Swapping side chains on a minibinder for an N-acetyltransferase domain

A tryptophan, with its broad double ring, was the most distinctive residue of this site, where helices bearing aromatic side chains met strands rich in polar ones. The target was an N-acetyltransferase domain-containing protein from Flavobacteriaceae, and the binder was an 85-residue miniprotein. Every structure and every effect on binding described here came from a prediction model, with nothing measured in a laboratory.

The target sequence: MNLINAETSDLEITYRIKRNSIKQYVEKIWGWNDSFQREIHKQKFIAHDIKLIEHNEKKIGFIVIKETDLEIYIENLLIEQNFQNLGIGKLVMEPIIKRAKTKKKQIRLQVFKINSKAQRFYVNLGFEKISDLENHIEMKKY

The starting binder: MENFDPEVKEKIEKILEESKSNQEKAQRLAELLINEKDEELQKEIMIVFVGAVAKINDDEKEEEAVKKLKEKGQEKPFEVYYRQQ

Backbone model:
């Protein structure tokens, strides 16, 4: 498993990863409009903020991290469903958790309330629920 | 924006040209969004708004830009498209 910087040509593969990862939740909460979701993804796409997760030379996920002097914010950690039960998410998160500890920064993120699998994943990594939003919970690791 | 409604496109382009920062762009786009009644035109404005918000590097400024949407109960489209995991 490797983390590599995204390039502009990765717009389509990152959209496919996102759709395959979250469409099931977005559909239940608001409904899914593919053309609208593609445009949103395009507008948010900042290649240098994205690390692709590569497993056996296949791009199977991505992470978007925004770090400030005060915290590490995980905007997205998305892994294709066929690769989710292989411990890859933990391998991606471990160096981030180590960096946060070394720099004495908190890690913060939000997950869908209805995405219990992701919530259990972060709890198992030591994250705690700190608040409710309308359709998300906010979680933090100190 | 080539397929956007021409009137909405013109308003958006004016905001993008005149604004000095991504925070100002997001705030003015939020105001445009609040004043638009047509749901399909709201989606066009939201696409550009999310792009502006994504470029804000300060969480406090990002939250301020979204504040008007939250007060009007219109943060739902933003939450759908911004917080996706």
């Amino acid at each position: 498993m490797n983390l590599i910087n995204a390039e502009t040509s990765d717009l389509e593969i990152t959209y496919r990863i996102k759709r395959n990862s979250i469409k099931q939740y977005v559909e239940k909460i608001w409904g899914w409009n593919d053309s609208f979701q593609r445009e949103i993804h395009k507008q948010k796409f900042i290649a240098h903020d994205i690390k692709l997760i590569e497993h056996n030379e296949k791009k199977i996920g991505f992470i978007v991290i925004k770090e400030t002097d005060l915290e590490i914010y995980i905007e997205n950690l998305l892994i294709e469903q066929n690769f989710q039960n292989l411990g890859i998410g933990k391998l991606v998160m471990e160096p981030i958790i180590k960096r946060a500890k070394t720099k004495k920064k908190q890690i913060r993120l939000q997950v869908f309330k209805i995405n219990s699998k992701a919530q259990r994943f972060y709890v198992n990594l030591g994250f705690e629920k700190i608040s409710d939003l309308e359709n998300h919970i906010e979680m933090k690791k100190y | 924006m080539e397929n956007f409604d021409p009137e909405v496109k013109e308003k958006i382009e004016k905001i993008l040209e005149e604004s000095k920062s991504n925070q100002e762009k997001a705030q003015r786009l939020a105001e445009l969004l609040i004043n638009e009644k047509d749901e399909e035109l709201q989606k066009e404005i939201m696409i550009v708004f999310v792009g502006a918000v994504a470029k804000i590097n300060d969480d406090e400024k990002e939250e301020e830009a979204v504040k008007k949407l939250k007060e009007k109960g219109q943060e739902k489209p933003f939450e759908v498209y911004y917080r996706q995991q």

Each mutant was compared with the parent sequence, meaning the best design up to that point, and every swap was made in the binder.

The first mutant, K43F with A54F, ranked worse. Both swaps put aromatic rings on the binder's third helix, replacing a charged side chain and a tiny one. Neither the start nor the mutant could be placed reliably on the target, so contacts offered no explanation.

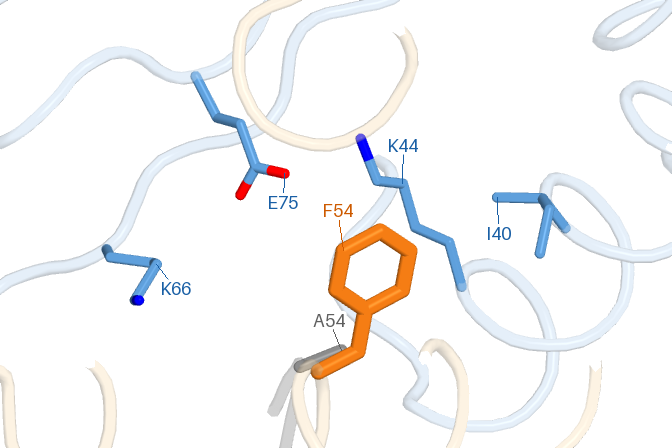
A54F near target I40, K44, K66 and E75, with the old side chain gray, the new one orange and target residues blue. Dashes in these pictures mark polar contacts in a single prediction; the description keeps to bonds found in a majority of the models.

K43E, E79M and Y81N together were predicted to be advantageous, and this mutant became the parent sequence. A credible pose appeared, with binder E43 against target F36, binder M79 against target W30, and binder N81 just brushing target H136. Methionine plausibly suited a tryptophan ring better than glutamate had, though no swap could be credited alone.

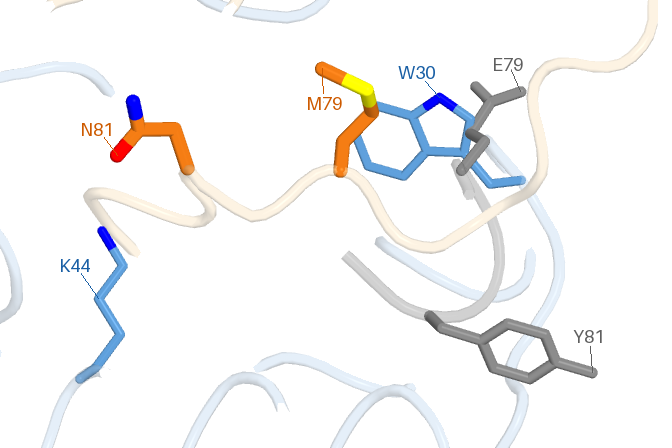
Y81N and E79M in an overlay, with target W30 and K44.

With A54E and F78Y, computed binding went down sharply. Binder A54 had rested against target I40 and K44, and binder F78 against target F36. Both swaps brought polar groups to largely greasy contacts, which may be why the model could no longer settle on a pose.

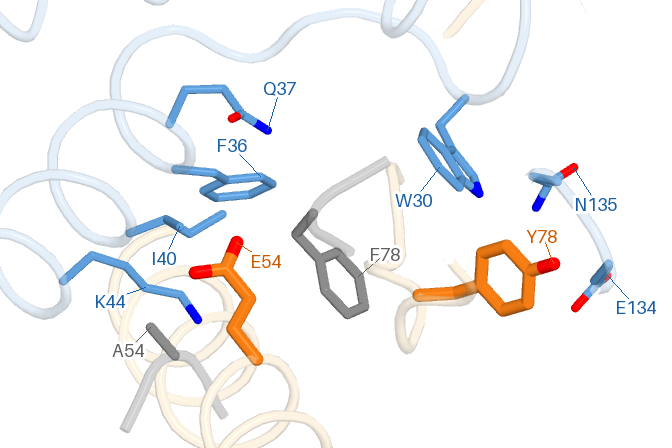
F78Y and A54E in an overlay, with target W30, F36, I40 and K44.

F78Y paired with R83D also ranked far worse, leaving the binder without a dependable position. Binder R83, in the tail after the last helix, had lain along target Y73 and Q110. Aspartate shortened that side chain and reversed its charge, but the added hydroxyl at position 78 could also have been responsible.

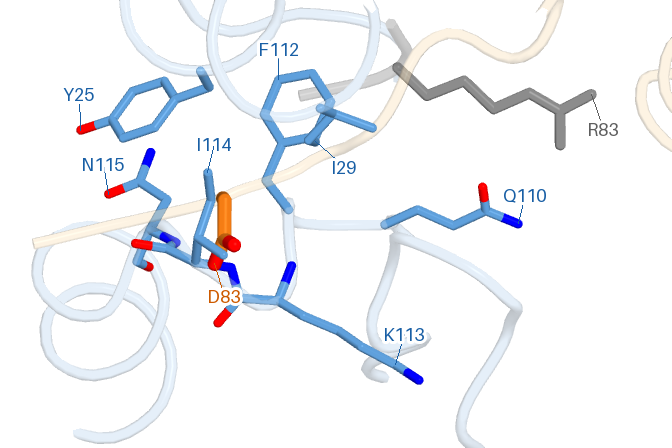
R83D in an overlay, with target Q110, F112 and N115.

I47L, R83K and Q84E looked conservative, yet the mutant was predicted to bind much more weakly and its pose became uncertain. Binder I47 had touched target F36 and E39. Binder Q84 had nestled against target L109 and V111, hydrogen bonding to Y122 and the backbone of I74 and E75. Glutamate lacks glutamine's side-chain hydrogen bond donor, one possible cause among these changes.

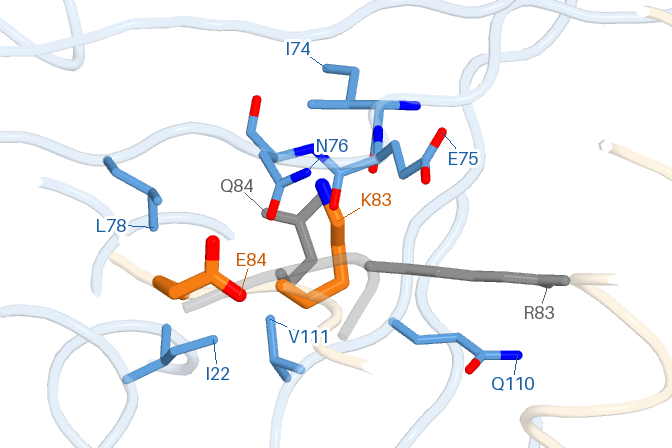
Q84E and R83K, with target I74, E75, Q110 and V111.

E43K, P77H and Q84S were predicted to be severely damaging. In the parent sequence, binder E43 had met target F36, and binder P77 had met target W30 and G31. Serine was probably too short to reach all of the glutamine's partners, although any of the swaps might have unseated the binder.

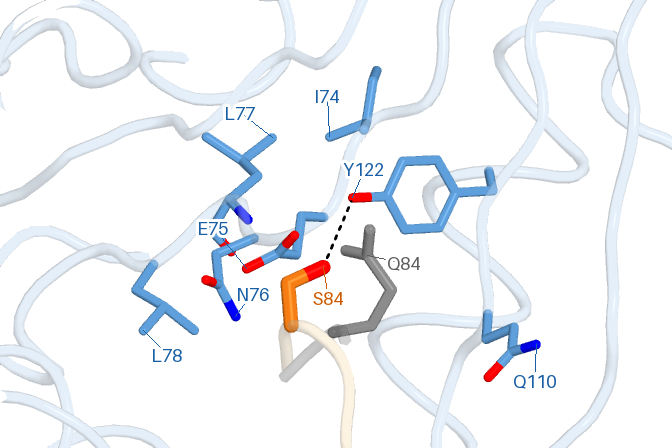
Q84S, with target I74, E75, N76 and Y122.

The mutant carrying V50K and F78L underperformed badly in silico and yielded no trustworthy complex. Binder V50 had sat among target F36, E39 and I40. A lysine might have paired with that glutamate, but it also put a charge beside hydrophobic residues, while leucine removed the binder's aromatic contact at position 78.

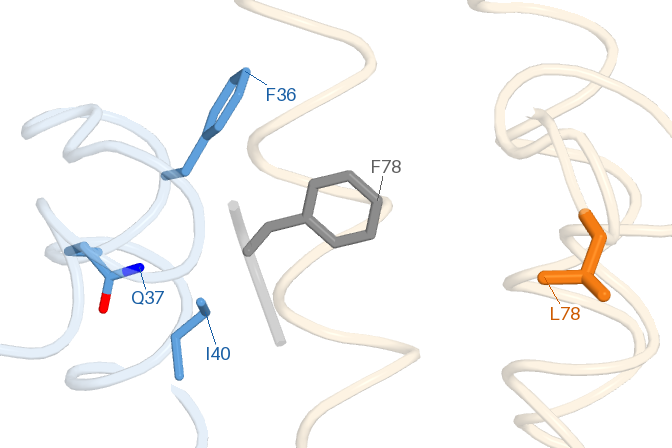
F78L in an overlay, with target F36, Q37 and I40.

P77A, on its own, ranked better and was carried forward. The proline had touched target W30 and G31, whereas the alanine made no consistent contact, and binder Q84 lost its contact with target V111. The contacts therefore did not explain the gain. Alanine favors helices and restores a backbone NH, so it may have steadied the binder's fifth helix.

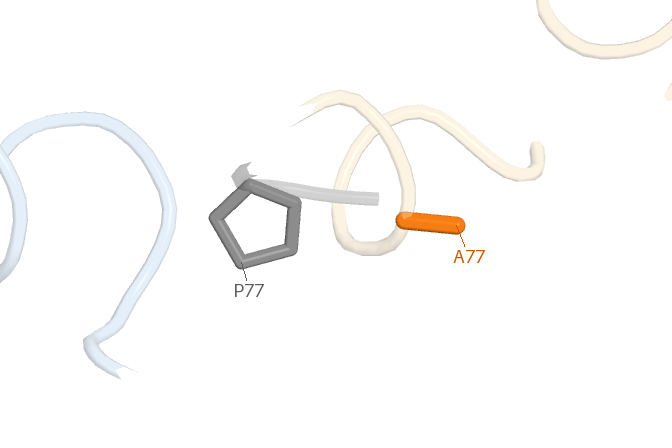
P77A in an overlay, with no target residue near enough to draw.

K55R with F78Y sent computed binding far down, and the pose was lost. Binder K55 had leaned on target Q43, and arginine kept its charge while adding bulk. Binder F78 had no regular target contact in this parent sequence, so any harm from tyrosine may have been indirect, perhaps through the binder's own fold.

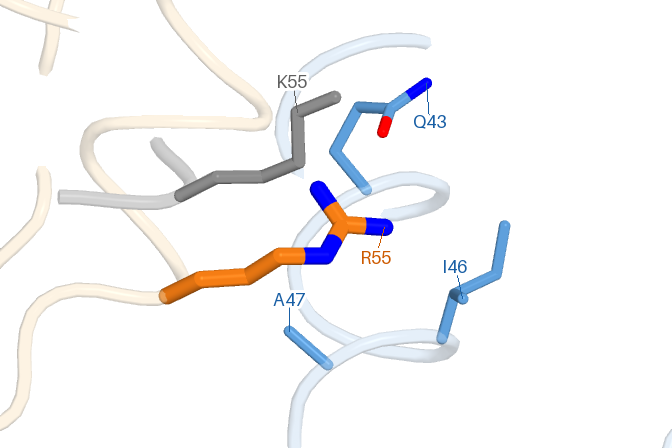
K55R, with target Q43, I46 and A47.

F78W and M79H likewise ranked far worse, with no reliable docking. Binder M79 had covered target W30 and G31. Histidine offered a rigid, more polar ring in place of that pliable chain, and tryptophan enlarged its neighbor, so either could have disturbed the fit.

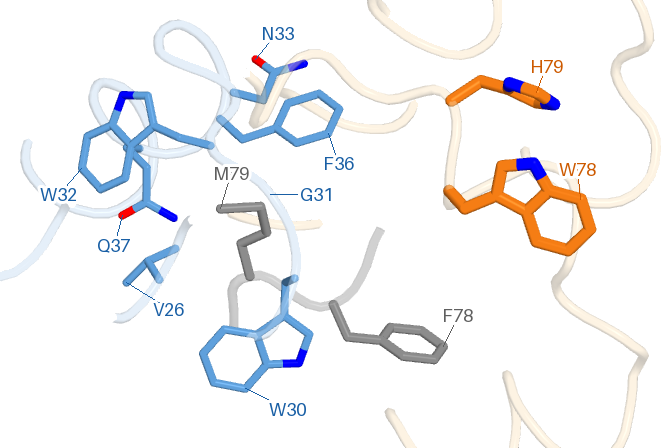
M79H and F78W in an overlay, with target V26, W30, G31 and F36.

E43Q with R83K was predicted to bind more weakly, though it held a pose. Binder Q43 still touched target F36 but lacked the glutamate's hydrogen bond to target N33. Binder K83 stayed against target Q110 without the arginine's hydrogen bond, while gaining contact and a backbone hydrogen bond with target H136. Binder I47 also left target S35. The new contacts apparently did not repay the losses.

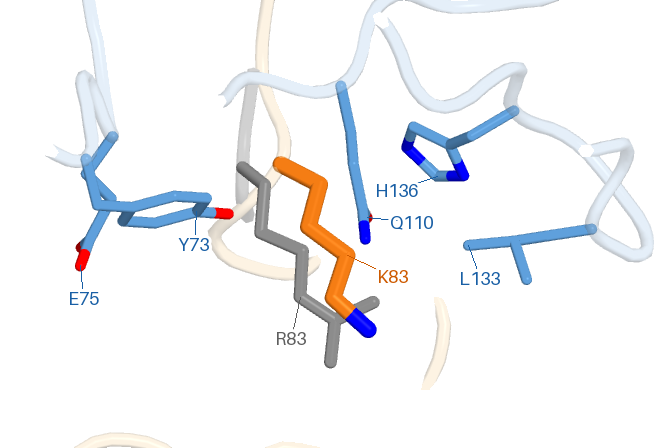
R83K, with target Y73, E75, Q110 and H136.

I47Y, F78L and V80F underperformed by a wide margin in silico. Binder I47 had fitted against target S35, F36 and E39, and binder V80 had only grazed target I40. Rings at both positions may have crowded the interface, but with no believable pose this remained a guess.

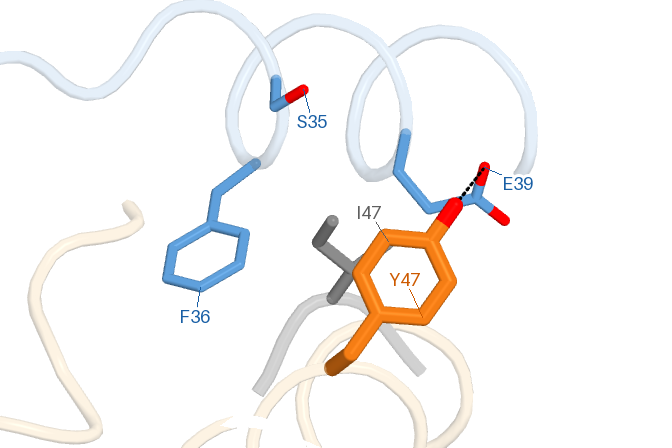
I47Y, with target S35, F36 and E39.

A54E, now tested alone, was predicted to be highly damaging. The alanine had tucked against target I40 and K44, with its backbone hydrogen bonded to that lysine. Glutamate might have formed a salt bridge there, yet the pose fell apart, suggesting that a close fit mattered more than an opposite charge.

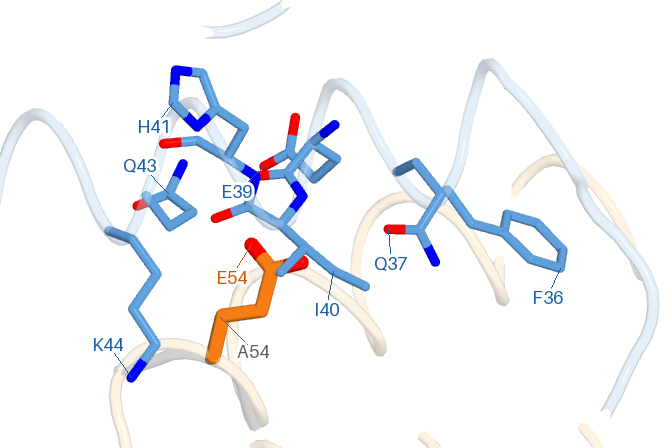
A54E in an overlay, with target I40, Q43 and K44.

The single swap R83A ranked far worse and left the placement unresolved. The arginine had lain against target Q110 and hydrogen bonded to it, and a methyl group could hardly do the same. Since lysine had kept a pose in one mutant, a long, basic side chain seemed useful here.

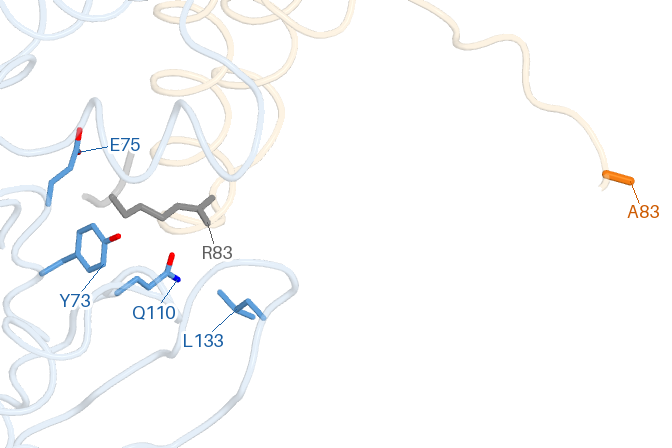
R83A in an overlay, with target Y73, E75 and Q110.

With E43K, M79E and N81Y, computed binding fell steeply. These swaps restored the starting residues, removing the side chain with which binder E43 met target N33 and F36, and the methionine beside target W30. Binder N81 had lacked a stable partner. The pose vanished, showing that P77A alone could not sustain it.

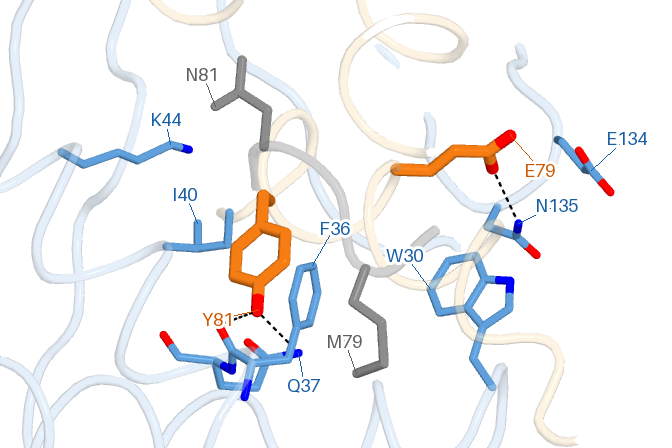
N81Y and M79E, with target W30, F36, Q37 and K44.

G51K was predicted to bind far more weakly. The glycine had made only glancing contact with target E39 and Q43. Despite the nearby acid, lysine gave no convincing complex, probably because the binder's helix passed too close to the target to admit a long side chain.

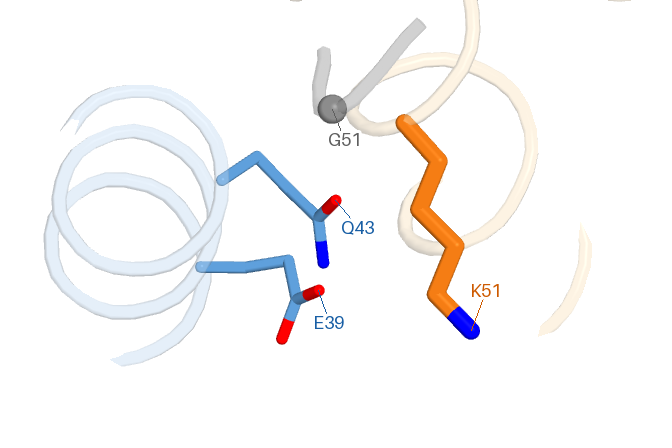
G51K, with target E39 and Q43.

E43K with D59R strongly outperformed the parent sequence in silico and replaced it. Binder D59 had formed a salt bridge with target R108. The arginine instead bridged to target E71 and lay against Y73, despite the like charge of R108 nearby. Binder K43 kept target F36 but lost the hydrogen bond to N33.

The pose also shifted. Binder I47 gained target Q43 and left S35, binder V50 gained target K44 and left F36 and E39, and the backbone of binder A54 hydrogen bonded to target H48. The arginine's new partners offered a plausible reason for the gain, but the two swaps were not separated.

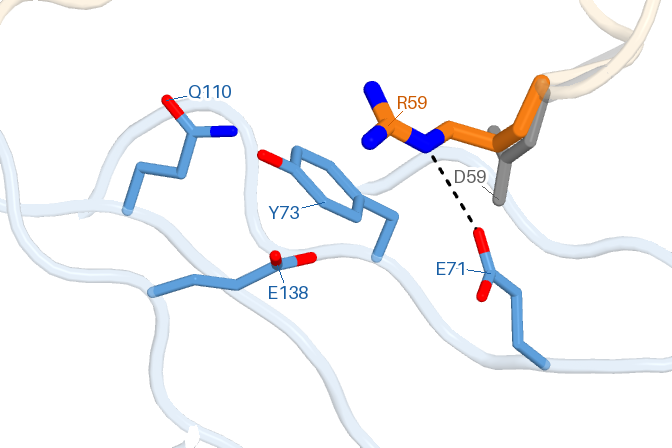
D59R in an overlay, with target E71, Y73, Q110 and E138.

R59D with M79L ranked far worse, and the model lost confidence in the pose. Aspartate put a negative charge where binder R59 had paired with target E71. Binder M79 had by then only skimmed target Q110, L133 and H136, so the charge reversal seemed the likelier cause, though leucine could not be cleared.

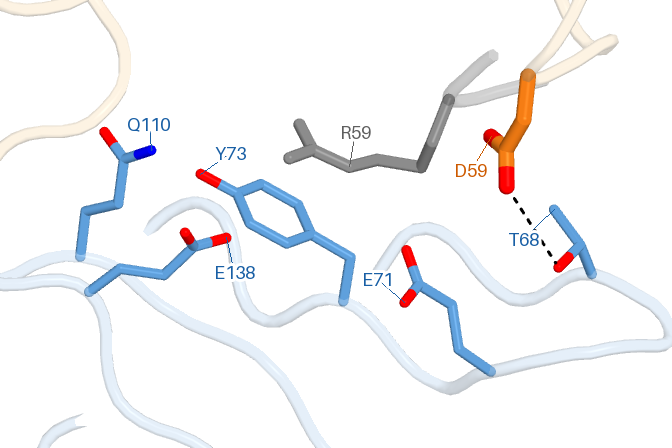
R59D, with target T68, E71, Y73 and Q110.

The best design overall was thus the E43K and D59R mutant, which ranked far above the start and had a confidently predicted interface. Position 43 had returned to lysine, leaving D59R, P77A, E79M and Y81N as the net changes.

Its sequence: MENFDPEVKEKIEKILEESKSNQEKAQRLAELLINEKDEELQKEIMIVFVGAVAKINDREKEEEAVKKLKEKGQEKAFMVNYRQQ

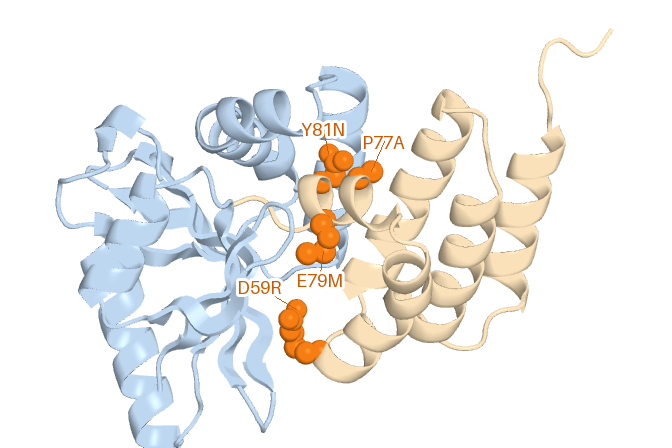
The final complex, target pale blue and binder pale orange, with side chains that differ from the start as orange spheres.

For this target, the predictions favored compact, nonpolar side chains along the binder's third helix: I47 by target F36, V50 by I40, A54 by K44 and H48, and glycine at position 51. On the fifth helix, binder A77, V80 and N81 gathered around target W30, with the asparagine also hydrogen bonding to target Q37.

Toward the strands, the predictions favored long, basic side chains, with binder R59 paired to target E71 and binder R83 to target E75. The binder's tail supplied amides for hydrogen bonds: Q84 reached target K18 and Q37, while Q85, never swapped, reached target Y122 and the backbone of I74, L77 and Q110.

The clearest things to avoid, from single swaps, were long, charged residues at binder positions 51 and 54 and alanine in place of binder R83. Replacing binder F78 or Q84 also always ranked far worse, but only in combination with other swaps, so the case for keeping them was less certain.